The target is bacterial pyroglutamyl-peptidase I.

Target sequence: MNRYQPDFVLCIGQAGGRTSLTPERVAINQDDARISDNEDNQPIDRPIRPDGASDYFSSLPIKAMVQAIKKEGLPASVSNTAGTFVCSHLMYQALYLVEKKFPYVKAGFMHIPYMMEQVVNRPTTPAMSLVDIRRGIEAAIGAMIEHGDQDLKLVGGETH

Starting minibinder sequence: DPDSEENVEYTIRILIIAPILEKDGEWRIRIFFLEYRKFKDGRVKVTLTNLNDGSVSEKTFFQ

The two are predicted to dock like this:
Amino acid sequence: MNRYQPDFVLCIGQAGGRTSLTPERVAINQDDARISDNEDNQPIDRPIRPDGASDYFSSLPIKAMVQAIKKEGLPASVSNTAGTFVCSHLMYQALYLVEKKFPYVKAGFMHIPYMMEQVVNRPTTPAMSLVDIRRGIEAAIGAMIEHGDQDLKLVGGETH
Amino acid sequence: DPDSEENVEYTIRILIIAPILEKDGEWRIRIFFLEYRKFKDGRVKVTLTNLNDGSVSEKTFFQ
């Protein structure tokens, strides 16, 4: 049996061209990620999971995560776009697995900027310092703990 | 023993999955396991385990 029984799954990936931390709202069932005209209807050239839904929504408290990051003095917003192919694929796969096999787990994805070291030779590419990225991730995790499903458990029942 | 299980109010467990583009151009997935333990005396212990190499770090806070 899996010895790691998490309450939350947080996927974190980098998105070039962003200067803020961005929790993602939705993942689409499409391997060659394209911006769709409609979030519920996508042209699916190649589904990630043929038996999966066309989209899955984050079950993390993404608005609270954004607020916590902003409170640290860092830019943040909720995103509706997948980013890189690898990150989009991972988000969909994680949400699919949670839906199919671990329905009590809350899961989602957050994009972070590149670090300064990654853009040394690309002076027009946006970046954020590693220290600031770490502060933002810690704030987002704090919001997950404070505002996630745990708050509902504490109100309606016992702690684990 | 102040760190015993009986002094813990609750524990929250977070699995963190981070696809990282390494300098050699290969994508590698880093996996971390975070345990947040709230103690009855007001302490919070956060334990972060890197599941790729087994390294562990831990910090204690007051909430």
């Amino acid at each position: 049996m899996n010895r790691y029984q998490p309450d939350f799954v947080l996927c974190i990936g980098q998105a070039g061209g962003r200067t803020s931390l961005t929790p993602e709202r939705v993942a689409i069932n499409q391997d060659d990620a394209r911006i769709s005209d409609n979030e519920d209807n996508q042209p699916i050239d190649r589904p990630i999971r043929p038996d999966g839904a066309s989209d899955y929504f984050s079950s993390l408290p993404i608005k609270a995560m954004v607020q916590a990051i902003k409170k640290e003095g860092l830019p943040a917003s909720v995103s509706n776009t997948a980013g890189t192919f690898v990150c989009s694929h991972l988000m969909y796969q994680a949400l699919y697995l949670v839906e199919k096999k671990f329905p009590y787990v809350k899961a989602g994805f957050m994009h972070i900027p590149y670090m300064m070291e990654q853009v040394v030779n690309r002076p027009t590419t946006p970046a954020m310092s590693l220290v600031d990225i770490r502060r933002g991730i810690e704030a987002a995790i704090g919001a997950m703990i404070e505002h996630g499903d745990q708050d509902l458990k504490l109100v309606g029942g016992e702690t684990h | 023993d102040p760190d015993s299980e009986e002094n813990v109010e609750y524990t929250i467990r977070i699995l963190i999955i981070a696809p990282i583009l390494e300098k050699d151009g290969e994508w590698r997935i880093r996996i971390f396991f975070l345990e947040y333990r709230k103690f009855k005396d007001g302490r919070v212990k956060v334990t972060l385990t890197n599941l790729n190499d087994g390294s562990v770090s831990e910090k204690t806070f007051f909430q």

Every structure and outcome here is a computed prediction, not a measurement.

## Variant 1

Q: Is Y10F/L34G positive, negative or null for affinity?

A: Strongly negative, by prediction. Binder L34, on strand 2, rests against target I141, a contact glycine loses. Neither Y10 nor F10 steadily touches the target. Lost packing and a floppier strand are plausible causes, though neither mutation is tested alone. The starting design remains the template, the best so far.

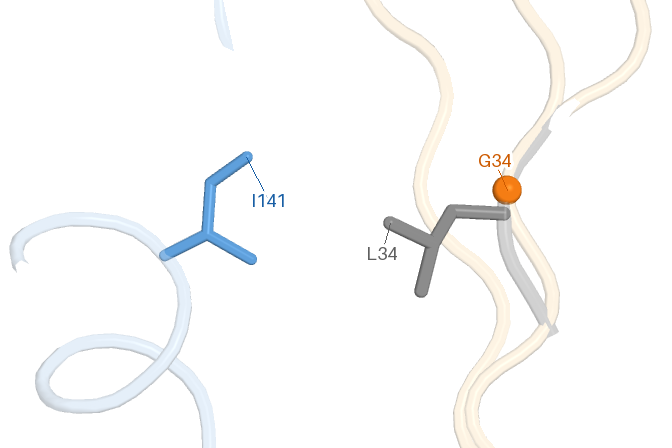
L34G beside target I141, with the old side chain gray, the new one orange and target residues blue. Only one of the repeated predictions is pictured each time, with dashes for its possible hydrogen bonds; a bond that most other predictions lack is treated as absent in the text.

## Variant 2

Q: Would I12T compromise the binder's hold on the target?

A: Unlikely; the predicted hold stays about the same. On binder strand 1, threonine meets target F8 and I145 as isoleucine does, suggesting that a smaller, more polar branched residue suffices. The template is unchanged.

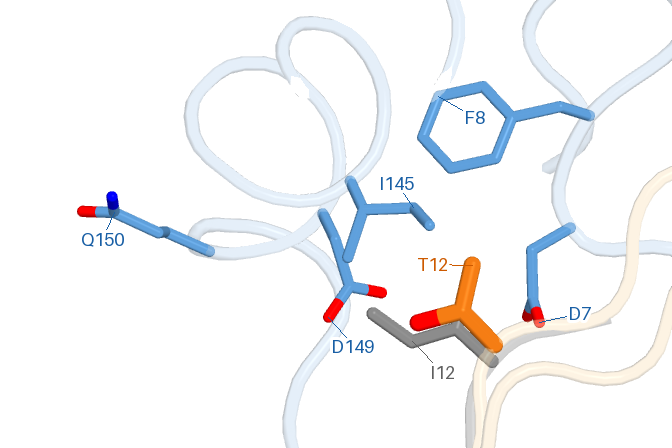
I12T with target F8 and I145.

## Variant 3

Q: What is the verdict on Y10W/I16R: tighter, looser or the same binding?

A: Far looser, as modelled, so both are dropped. In the template, binder I16 lies against target I12, while binder Y10 has no steady partner. The variant cannot be placed reliably on the target. Arginine may bring charge into a hydrophobic patch, but tryptophan could share the blame.

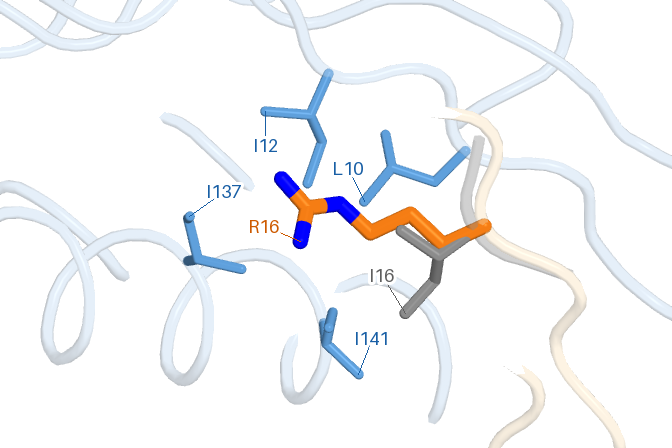
I16R overlaid on the template's pose, near target L10, I12, I137 and I141.

## Variant 4

Q: How does P19Y rate for affinity: positive, negative or null?

A: Positive, in the prediction. Binder P19, on strand 1, touches target G13 and L90. Tyrosine instead meets target V86 and forms backbone hydrogen bonds with target I12 and Q14. Proline lacks a backbone NH, so replacing it probably lets the strands pair further.

Nearby, binder I20 gains contact with target Q14, and binder L21 gains backbone hydrogen bonds to target Q14 and Q118. Binder I16, I17 and W27 lose their packing against target I12, L90 and V86, respectively. P19Y joins the template.

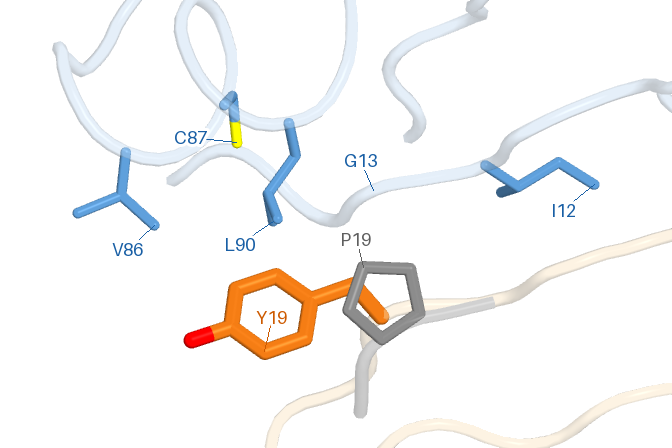
P19Y among target I12, G13, V86 and L90.

## Variant 5

Q: Is I12T/E22D likely to weaken the binder's hold?

A: No; the hold is expected to tighten. Binder T12 keeps isoleucine's contacts with target F8 and I145, and residue 22, further along strand 1, has no lasting contact before or after. The contacts do not explain the gain. I12T alone changes little on the earlier template, but neither mutation is isolated on this one. Both are carried forward.

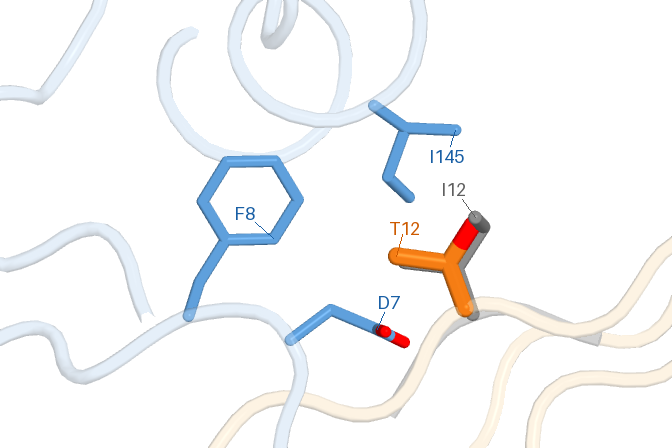
I12T next to target D7, F8 and I145.

## Variant 6

Q: Does Y19F/S55T give tighter, looser or the same binding?

A: About the same, as computed. Binder F19 retains the backbone bonds to target I12 and Q14, while its ring trades target V86 for L90, so the hydroxyl seems dispensable. Binder residue 55, on strand 4, makes no steady contact either way. Neither mutation is kept.

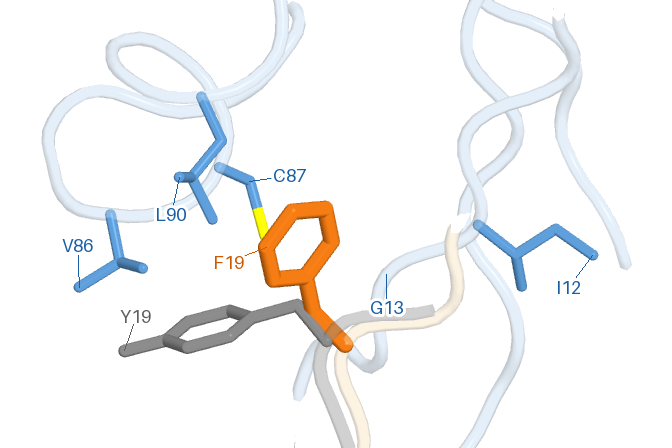
Y19F with target I12, V86 and L90.

## Variant 7

Q: Would you rate I14E/I17T positive, negative or null for affinity?

A: The prediction is strongly negative. In the template's strand 1, I14 nestles against target F8, M144 and I145, while binder I17 touches target C11 and pairs with the backbone of target L10 and I12. No trustworthy pose emerges for the variant. Burying charged or polar groups here is probably costly, though the mutations cannot be separated. The template stands.

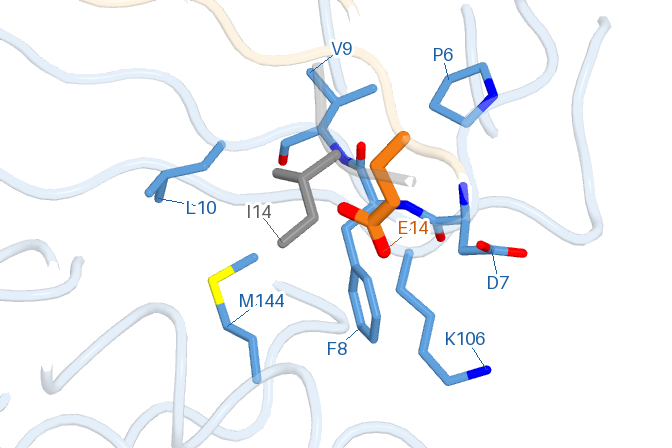
I14E laid onto the template's pose, near target F8, L10 and M144.

## Variant 8

Q: Would L21Y loosen the binder's grip?

A: Probably not; the modelled grip is much the same. On binder strand 1, Y21 keeps leucine's backbone hydrogen bond to target Q14, loses that to target Q118 and leans on target Y114. Gain and loss may cancel, and the template retains L21.

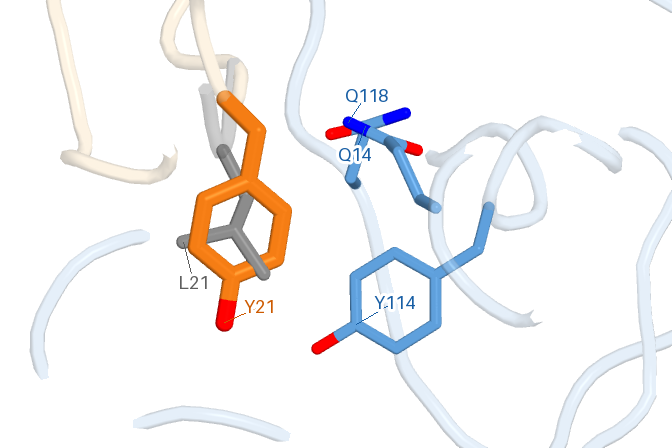
L21Y beside target Q14, Y114 and Q118.

## Variant 9

Q: Tighter, looser or the same: how does W27L/Y36F bind?

A: About the same, by prediction. On binder strand 2, W27 rests on target Q14, whereas leucine only grazes target V86 and L90. Either ring at binder position 36 meets target I145. Binder Y19 shifts from target V86 to L90 and loses its backbone bond to target Q14, apparently at little net cost. Neither mutation is adopted.

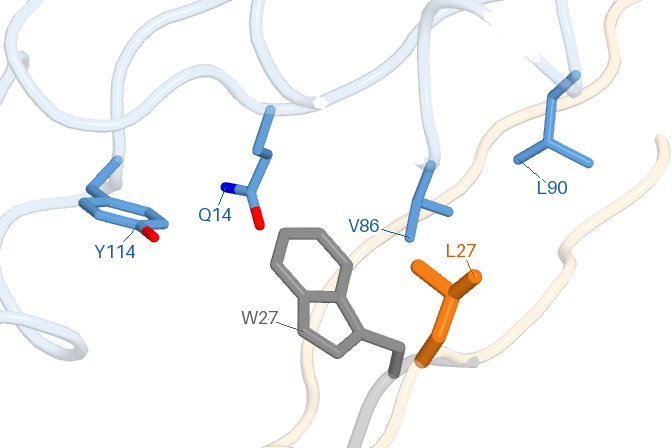
W27L with target Q14, V86 and L90.

## Variant 10

Q: Is the effect of I17V/A18V on affinity positive, negative or null?

A: Null, as computed. Binder V17 preserves the backbone pairing with target L10 and I12 but loses target C11. Binder V18 packs against target I12, which alanine hardly reaches, and binder Y19 picks up target L90. These small exchanges leave the template as it is.

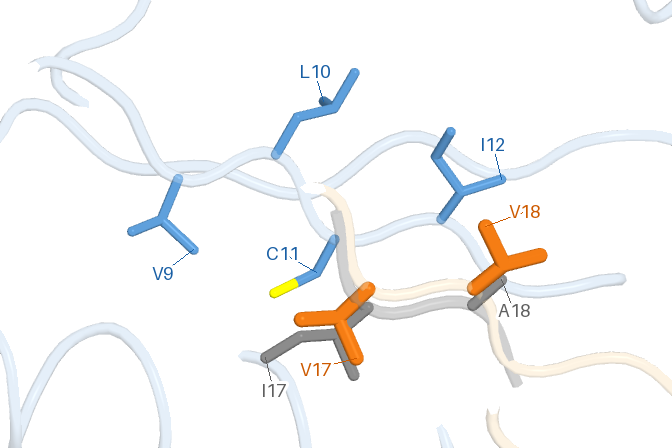
I17V/A18V along target V9, L10, C11 and I12.

## Variant 11

Q: Would I16Q compromise the hold on the target?

A: Yes, a weaker hold is predicted. Binder I16 lightly brushes target L10, I12 and I141. Glutamine brushes these and target I137, while binder R13 gains contact with target P6. Although the contacts are light, a polar amide probably suits this hydrophobic patch poorly. The template keeps I16.

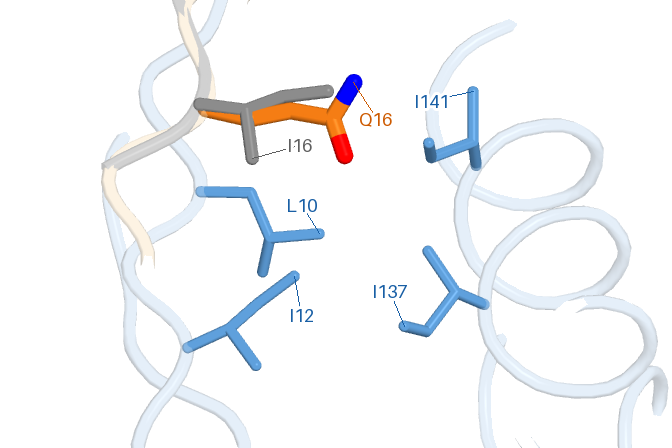
I16Q among target L10, I12, I137 and I141.

## Variant 12

Q: What is your verdict on R13Y/L15F: tighter, looser or the same?

A: The same, more or less, in the model. Both strand 1 positions keep their backbone bonds, spanning target D7, F8 and L10. Binder Y13 adds contact with target Y4, and binder F15 covers target P6 and V9 as leucine does. Binder Y10 and T12 gain target I145 and D7, respectively, while binder L34 loses target I141. The larger rings are not kept.

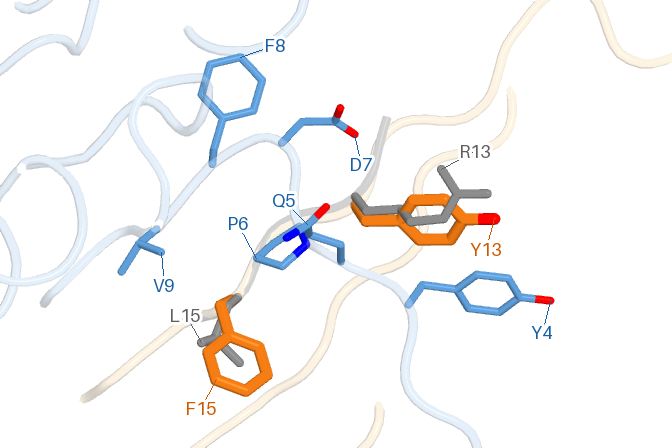
R13Y/L15F with target Y4, P6, D7, F8 and V9.

## Variant 13

Q: For affinity, is I14R positive, negative or null?

A: It is predicted to be strongly negative. Binder I14 fits against target F8, M144 and I145, and with arginine there the complex has no dependable pose. Together with I14E/I17T, this single mutation suggests that the site needs a nonpolar side chain and resists either charge. It is discarded.

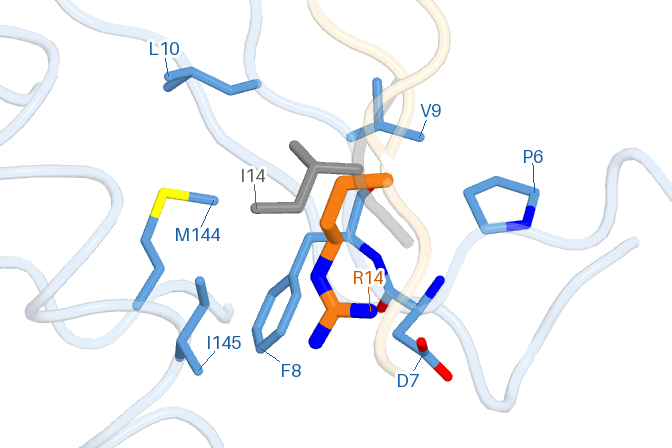
I14R superimposed on the template's pose, near target F8, M144 and I145.

## Variant 14

Q: Is F33L/L51F likely to undermine the binder's hold?

A: Unlikely; the computed hold barely moves. On binder strand 2, L33 keeps phenylalanine's contact with target Y4 but loses target P6. Binder loop residue 51 lets go of target Y4, and binder T12 gains target D7. The lost contacts seem to matter little, and the template is unchanged.

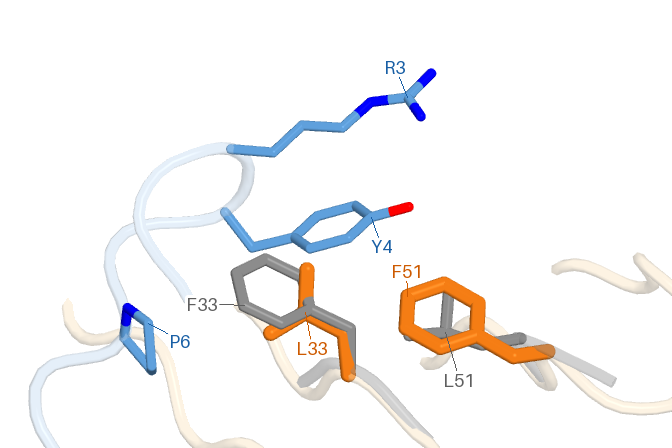
F33L/L51F beside target R3, Y4 and P6.

## Variant 15

Q: Is binding tighter, looser or the same with A18Q/I20L?

A: Much the same, as predicted. Binder Q18 reaches target I12 more fully than alanine, and binder L20 takes over isoleucine's contact with target Q14. Binder Y19 moves from target V86 to L90, and binder W27 leaves target Q14. The reshuffle brings no evident benefit and is not retained.

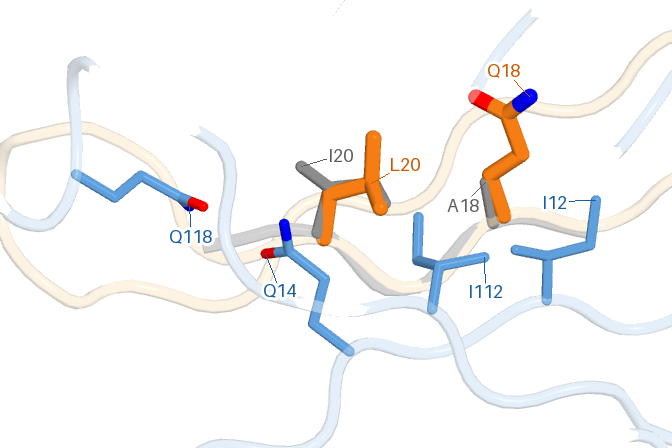
A18Q/I20L with target I12, Q14, I112 and Q118.

## Variant 16

Q: How does I17V alone rate: positive, negative or null?

A: Null for predicted affinity. Valine again loses target C11 while keeping the backbone bonds to target L10 and I12, so isoleucine's extra carbon appears optional. The template keeps I17.

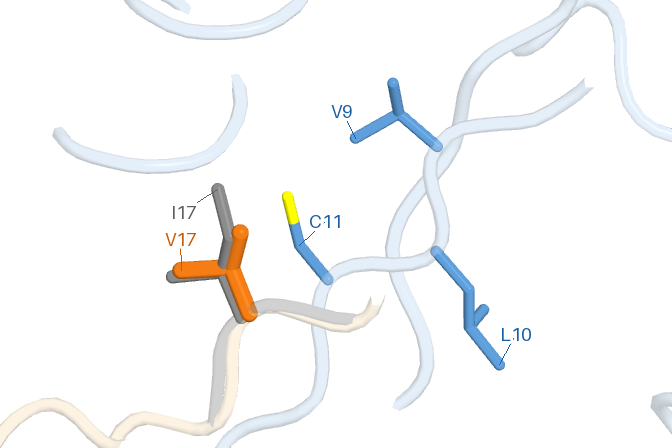
I17V next to target V9, L10 and C11.

## Variant 17

Q: Would F33Y weaken the binder's grip?

A: Probably not; it is expected to stay about the same. Tyrosine retains the ring's contacts with target Y4 and P6 and adds a hydrogen bond to the backbone of target Y4. That bond may merely replace one with water. The template stands.

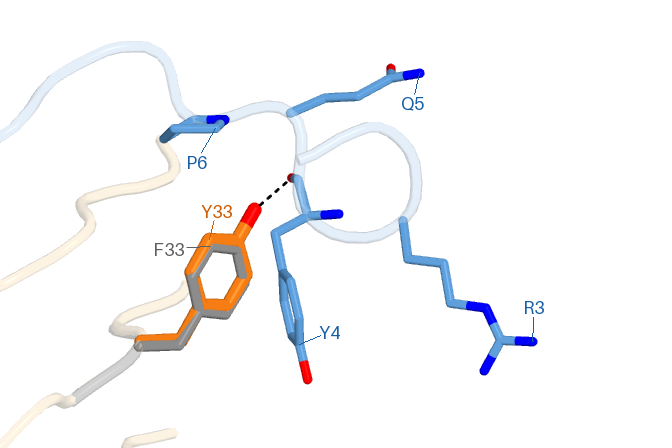
F33Y with target Y4, Q5 and P6.

## Variant 18

Q: What is the verdict on Y10Q: tighter, looser or the same?

A: About the same, as modelled. At this strand 1 position, tyrosine and glutamine both just skim target I145, so there seems little to gain or lose. The mutation is not kept.

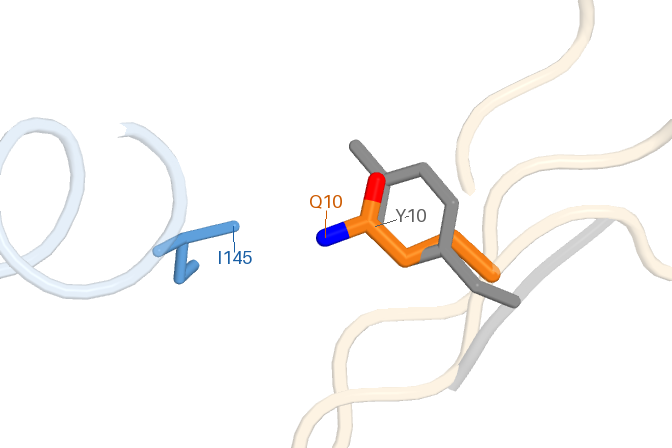
Y10Q near target I145.

## Variant 19

Q: Would you call R13D positive, negative or null for affinity?

A: Null, by prediction. Binder D13 keeps arginine's backbone bonds with target D7 and F8, despite bringing a like charge close to target D7. This position appears to work mainly through its backbone. The template retains R13.

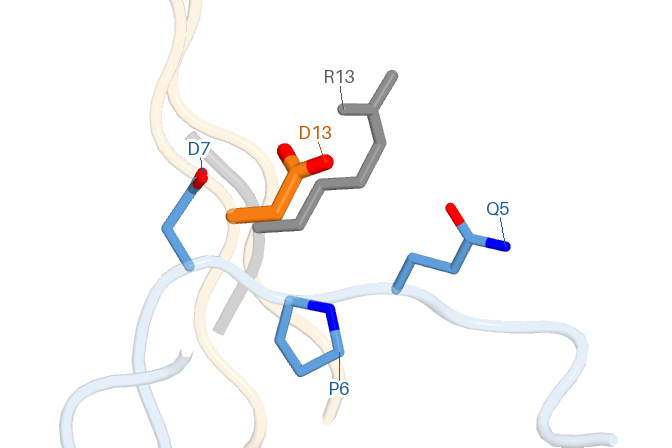
R13D beside target Q5, P6 and D7.

## What the target wants

The best design carries I12T/P19Y/E22D and is predicted to bind far better than the start, with a confidently modelled interface.

Final sequence: DPDSEENVEYTTRILIIAYILDKDGEWRIRIFFLEYRKFKDGRVKVTLTNLNDGSVSEKTFFQ

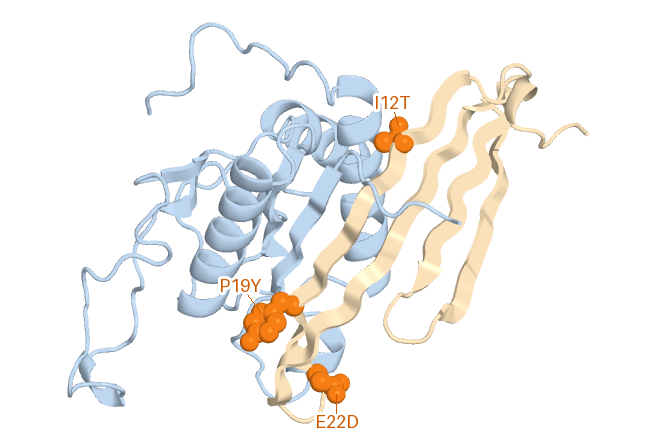
The final complex, with the target pale blue, the binder pale orange and the I12T/P19Y/E22D side chains as orange spheres.

The predictions favor a binder whose first strand pairs with target D7 through Q14, using the backbone of binder positions 13, 15, 17 and 19, with further hydrogen bonding from 21. At 19, tyrosine is favored over proline and phenylalanine appears to serve too, each offering a backbone NH and a ring for target V86 or L90.

They also favor nonpolar side chains at binder 14, against target F8, M144 and I145, and at binder 16, near target L10, I12 and I141. Leucine at binder 34 and isoleucine or valine at 17 look worth keeping, though the losses there come from paired mutations. Binder positions 10, 12, 13 and 33 are more forgiving, and added contacts alone promise no gain. The things to avoid are charge at binder 14, polar residues at 16, proline at 19 and, probably, glycine at 34.